User: What surface does this 89-residue minibinder cover on its target, a putative acetyltransferase from Ekhidna?

Target: MITIKEAKVDDVDEIIDLFESTVKAVNKKDYSPEQIAVWTSAKDQNIWSEKVKSQNFYLAKIGNEIVGFSSIDNSGYLDFMYVHKDFQGHGIAKSLLNQIELKARELELTKIHSSVSSTAQPFFKSQGFEVYDQEHKNINDIAFTNALMQKVL

Starting binder: MSERERDRAALRTVLEFLAKVYHGEDYSDEDYATAASAVVDLFEQGDPELAEFAASLMTRAVAFREAGFFLSGRDQFRVLERLDEVGSR

Computed backbone of the complex, before any changes:
């Protein structure tokens, strides 16, 4: 049974723990404990706390375990989407997005939007988002490009 | 090689890897190892603030690609902009 719960500041430590355990599980190189600690530094904790405080965050849980989360700000910008890899195909992303859409309608928004990497575009298309523009950033002559995608409610 | 030139070379190595991950291109274990080594070099001998942002970007990119964390372009571009500011000093 998937339950959706609004995240509070008290949940930030659990979200950080999930992120850190995920990073450790996918890290293909051994870094020193000091270098790993910098990757999960207080800056990451402050960033997550600021996001939870300033956005509408939702947790997907099975029993007591967080298996996913997602967020939308008050302008309708979808900032995060995570589904635990061992729980793919359980409808978690759809359940989170349904809650995001409900919140957007409560805010009287007419659309949800995000800046979406090439890798994430197939998922967003499957959920009814469409591309309406692109954005670009160049750093050191290396281009980074995202699709601006939206879903009309 | 000057300290600035060394830091910019390490930064370019990290950014080339990040572009592969960000755009959904395949990358090898060697691609990852090279970028990770550049981050370590920045921590050990380079600008510590630059090292911190580079490590944060690599961690986020790998978490996104390997574990399904979607981070919007607003979050990614914010960190890239800070990296650009530090690297331009």
């Amino acid at each position: 049974m998937i339950t959706i719960k609004e995240a509070k500041v008290d949940d930030v430590d659990e979200i950080i723990d999930l992120f850190e355990s995920t990073v450790k599980a996918v890290n293909k190189k051994d870094y020193s404990p000091e270098q790993i600690a910098v990757w999960t530094s207080a800056k990451d904790q402050n960033i997550w706390s600021e996001k939870v405080k300033s956005q509408n965050f939702y947790l997907a849980k099975i029993g007591n375990e967080i298996v996913g989360f997602s967020s939308i700000d008050n302008s309708g910008y979808l900032d995060f989407m995570y589904v635990h890899k061992d729980f793919q195909g359980h409808g978690i992303a759809k359940s989170l997005l349904n809650q995001i859409e409900l919140k957007a309608r409560e805010l009287e928004l007419t659309k949800i939007h995000s800046s979406v990497s090439s890798t994430a575009q197939p998922f967003f298309k499957s959920q009814g988002f469409e591309v309406y523009d692109q954005e670009h950033k160049n750093i050191n002559d290396i281009a980074f490009t995202n699709a601006l995608m939206q879903k009309v409610l | 090689m000057s300290e600035r030139e060394r830091d910019r070379a390490a930064l370019r190595t990290v950014l080339e890897f990040l572009a592969k991950v960000y755009h959904g291109e395949d990358y090898s274990d060697e691609d990852y190892a090279t970028a990770a080594s550049a981050v370590v070099d920045l921590f050990e001998q380079g600008d510590p603030e630059l090292a911190e942002f580079a490590a944060s970007l690599m961690t986020r990119a790998v978490a996104f690609r390997e574990a399904g964390f979607f981070l919007s372009g607003r979050d990614q571009f914010r960190v890239l902009e800070r990296l650009d500011e530090v690297g331009s000093r």

Expert: It covers aromatic-rich helices and neighbouring strands and loops, with charged residues scattered among them. All structures and binding effects here are computed and would take experiments to confirm. Each mutant is compared with the incumbent, the best binder so far.

User: What does A36P+R74M do to the interaction?

Expert: It is predicted to loosen it. Binder A36 rests on target Y31, while binder R74 forms a salt bridge with target D73 and lies against Y77. The mutant cannot be placed reliably; either proline in a helix or the lost charge could be responsible.

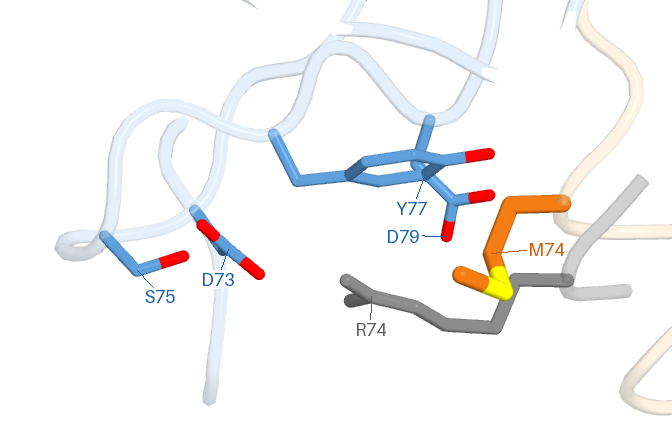
R74M, with the old side chain gray, the new one orange, and target D73, Y77 and D79 blue. These views use one predicted model apiece and draw its polar contacts as dashes; the text counts only contacts that most of the models share.

User: Does Y32E+F77P make it bind better?

Expert: No, predicted binding is far worse. Binder Y32 hydrogen-bonds to target N27, and binder F77 covers target E135, K137 and F144. The new arrangement is uncertain, but both rings are gone and proline may disrupt the fourth helix.

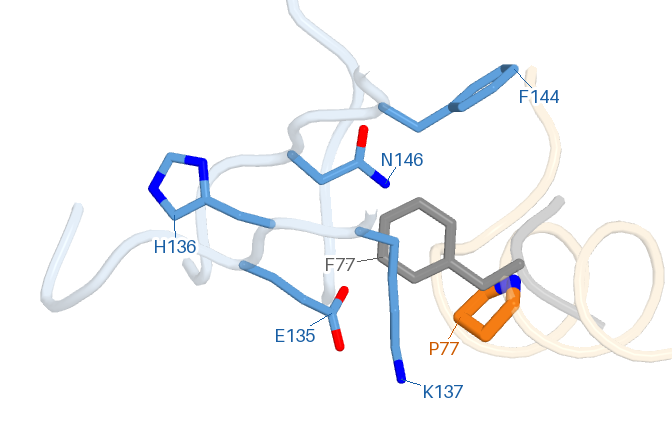
F77P beside target E135, K137 and F144.

User: How does R74I affect affinity?

Expert: Computed affinity decreases. No dependable structure emerges, but isoleucine cannot replace arginine's salt bridge to target D73. Methionine could not either, suggesting that this site prefers a positive charge.

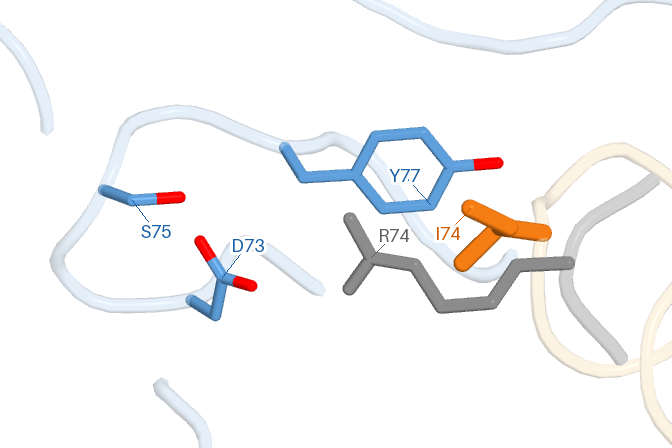
R74I near target D73, S75 and Y77.

User: What would you expect from F70Y+L80Y?

Expert: Probably weaker binding, by prediction. Binder F70 fills a hydrophobic pocket including target M81, V116, A120 and F124, and binder L80 meets target I139 and F144. Larger, more polar tyrosines may fit poorly at either site, though their placement is unresolved.

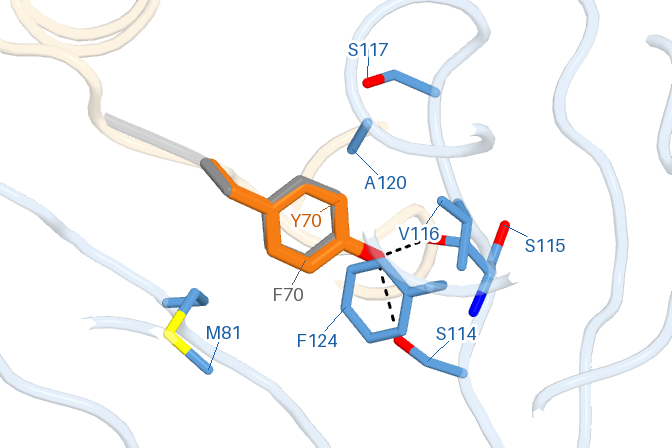
F70Y among target M81, V116, A120 and F124.

User: Does H23N improve complementarity?

Expert: Yes, modelled binding improves greatly, and this becomes the incumbent. Binder H23 touches target F144 and hydrogen-bonds to the T145 backbone. Asparagine gives up the ring contact but bonds to the backbones of target A143 and T145, while its own backbone bonds to target S118. The compact amide seems better matched to this strand's exposed backbone.

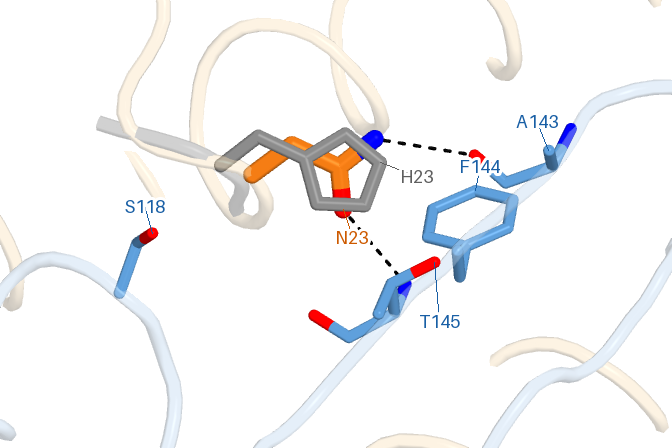
H23N with target S118, A143, F144 and T145.

User: What happens to the interaction with A36R+D75S?

Expert: It is predicted to tighten, so both mutations carry forward. Binder R36 keeps alanine's contact with target Y31 and adds a salt bridge and hydrogen bond to D30. Binder D75 pairs with target K51 but sits near negatively charged D79; serine hydrogen-bonds to both. Added attraction, relieved repulsion or both may help.

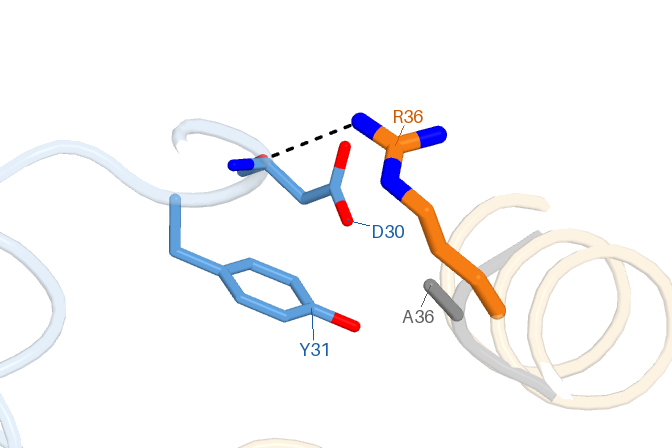
A36R beside target D30 and Y31.

User: Does binding go up with F77S?

Expert: No, it is expected to drop. Serine still touches target K137 but loses E135 and F144, apparently being too small to cover the same patch as the ring.

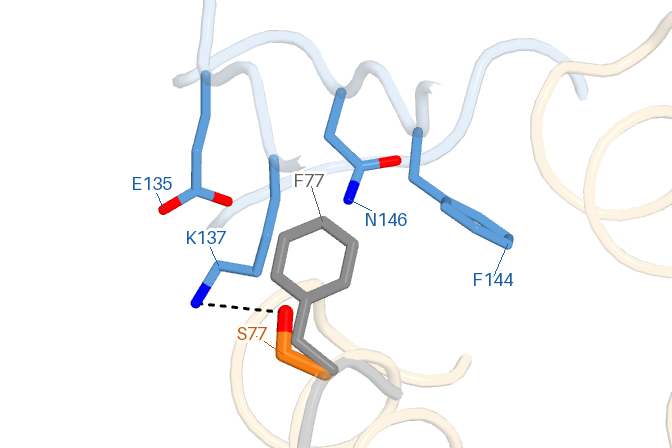
F77S facing target E135, K137 and F144.

User: Evaluate the effect of A55G on affinity.

Expert: There is no discernible predicted effect, and the incumbent stays. Alanine leans on target Y31, whereas glycine only grazes W39. Binder R36 loses its salt bridge, but new contacts, including one between binder E52 and target K43, may compensate.

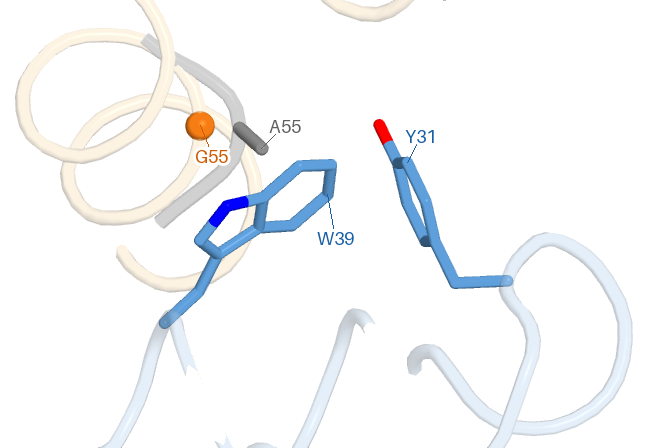
A55G near target Y31 and W39.

User: What might Y22F+R60S do to binding strength?

Expert: Weaken it, according to the prediction. Binder F22 retains tyrosine's contact with target F144 and gains a backbone hydrogen bond to S118. Binder S60 loses arginine's salt bridge to target D44, a plausible cause, although the mutations are not separated.

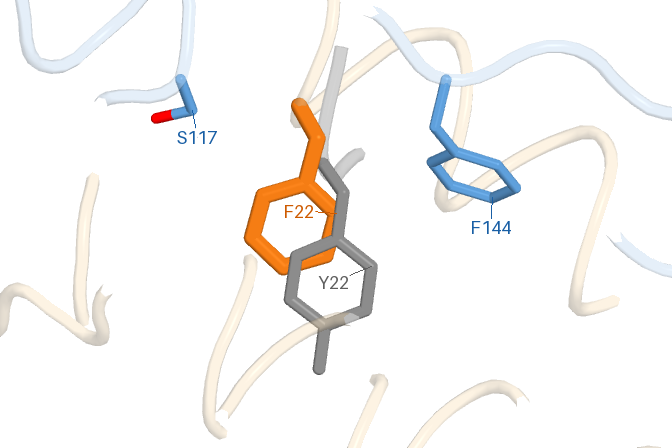
Y22F beside target S117 and F144.

User: Does A19L+R36Q make a better fit?

Expert: No, computed binding worsens sharply. Binder L19 adds target I142 to alanine's F144 contact, while binder Q36 keeps target Y31 but loses D30. Binder N23 also loses its bonds to the target backbone. Leucine may crowd that strand, compounding the loss at D30.

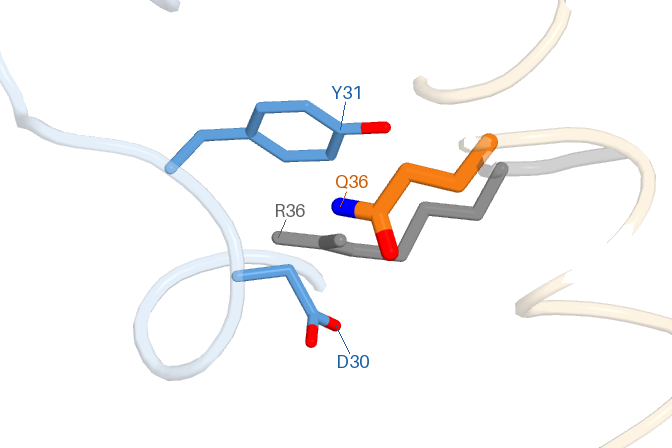
R36Q next to target D30 and Y31.

User: Say what L80A does to the interaction.

Expert: It loosens the modelled interaction greatly. Leucine spans target I139 and F144, but alanine reaches only F144, probably leaving a hydrophobic gap. Farther away, binder Y32 releases target D30 and bonds to N27.

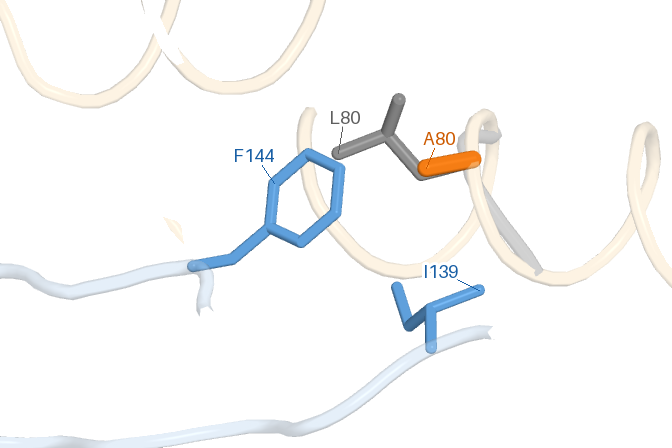
L80A with target I139 and F144.

User: Does E16R+L71M bind the target better?

Expert: Yes, predicted binding goes up, making this the incumbent. Binder position 16 still touches target I142, and position 71 still touches target F80, which binder S75 now contacts too. Such similar contacts do not clearly explain the gain or show which mutation supplies it.

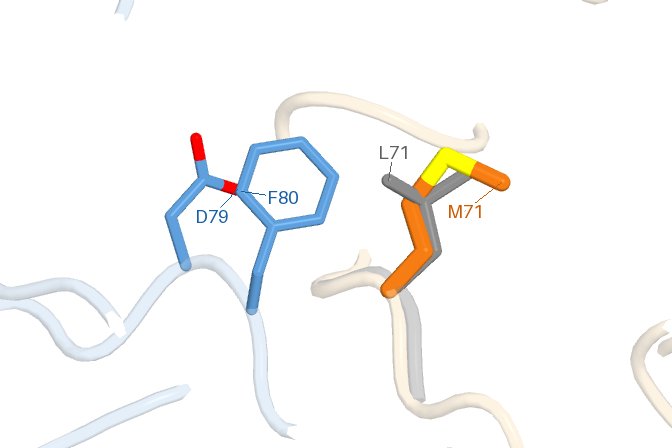
L71M beside target D79 and F80.

User: What is the effect of S72D on affinity?

Expert: Predicted affinity decreases steeply. Serine hydrogen-bonds to target Y77 and D79. Aspartate keeps the Y77 bond and the backbone pairing with D79, but loses the side-chain bond to D79 and puts a negative charge beside it. Repulsion is the likely problem; binder M71 also loses target F80.

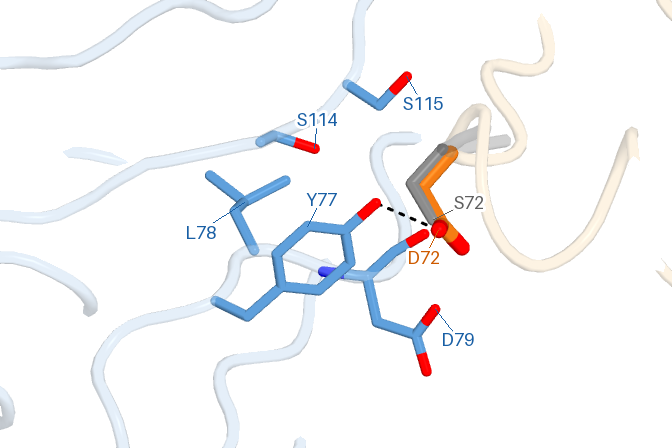
S72D among target Y77, D79 and S115.

User: What would F53L+Q76M do to binding, if anything?

Expert: It is expected to weaken it. Binder F53 rests against target W39, while leucine finds no stable partner. Binder Q76 hydrogen-bonds to target N146, which methionine merely brushes. Either loss could matter.

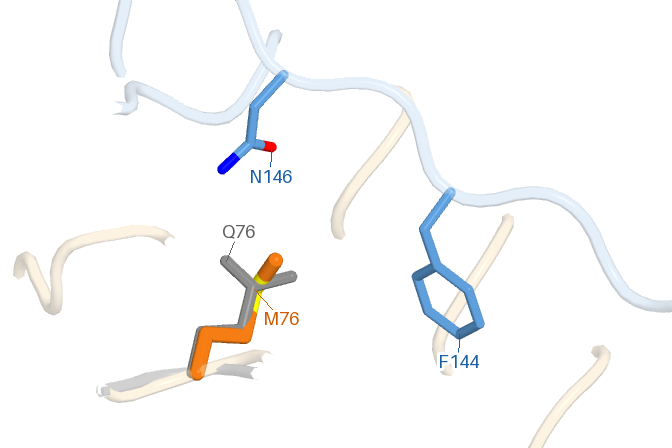
Q76M near target F144 and N146.

User: Does E52R+R60T improve the interface?

Expert: No, modelled binding worsens. Binder E52 lies against target Q35, whereas arginine only skims W39 and A42. Binder T60 gives up target V23 and the D44 salt bridge, scarcely reaching F19. Both mutants lacking R60 fare worse, hinting that it matters, but neither isolates it.

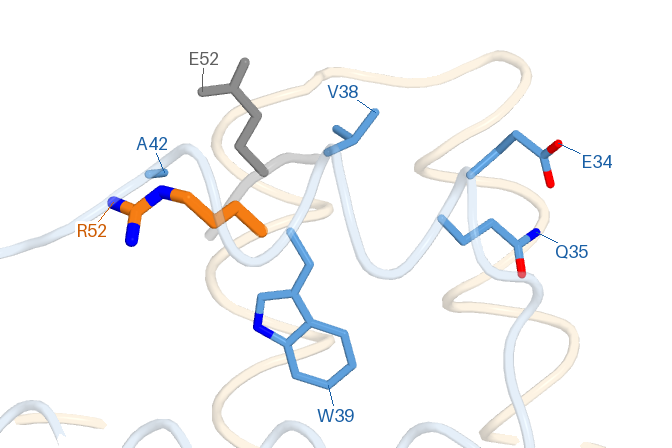
E52R near target Q35, W39 and A42.

User: Which design comes out best overall?

Expert: The one carrying E16R+H23N+A36R+L71M+D75S, which is predicted to bind far better than the start.

Its sequence: MSERERDRAALRTVLRFLAKVYNGEDYSDEDYATARSAVVDLFEQGDPELAEFAASLMTRAVAFREAGFFMSGRSQFRVLERLDEVGSR

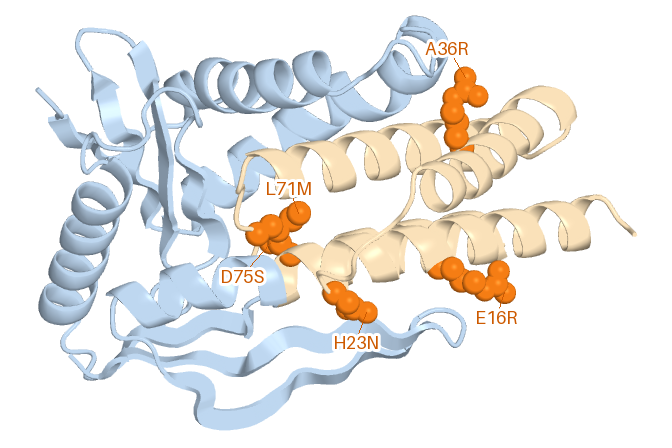
The final complex, with the target pale blue, the binder pale orange and the mutated side chains as orange spheres.

User: What does this target want from a binder?

Expert: The predictions favor hydrophobic coverage bordered by well-matched polar groups. In the modelled complex, the binder's F69, F70 and M71 loop nestles around target F80. Single mutations support bulky nonpolar side chains at binder 77 and 80, against target F144 and its neighbours. They also favor asparagine at binder 23 for bonding to the target backbone, serine over aspartate at 72, and arginine at 74, facing target D73.

Paired mutations give less certain support for arginine at binder 36 and 60, opposite target D30 and D44, for neutral serine at binder 75, for binder R16 with M71, and for keeping binder F53 and Q76. The predictions argue against placing negative charge beside target D79 or shrinking the hydrophobic anchors, and more tentatively against prolines in the binder's helices or extra bulk at its position 19.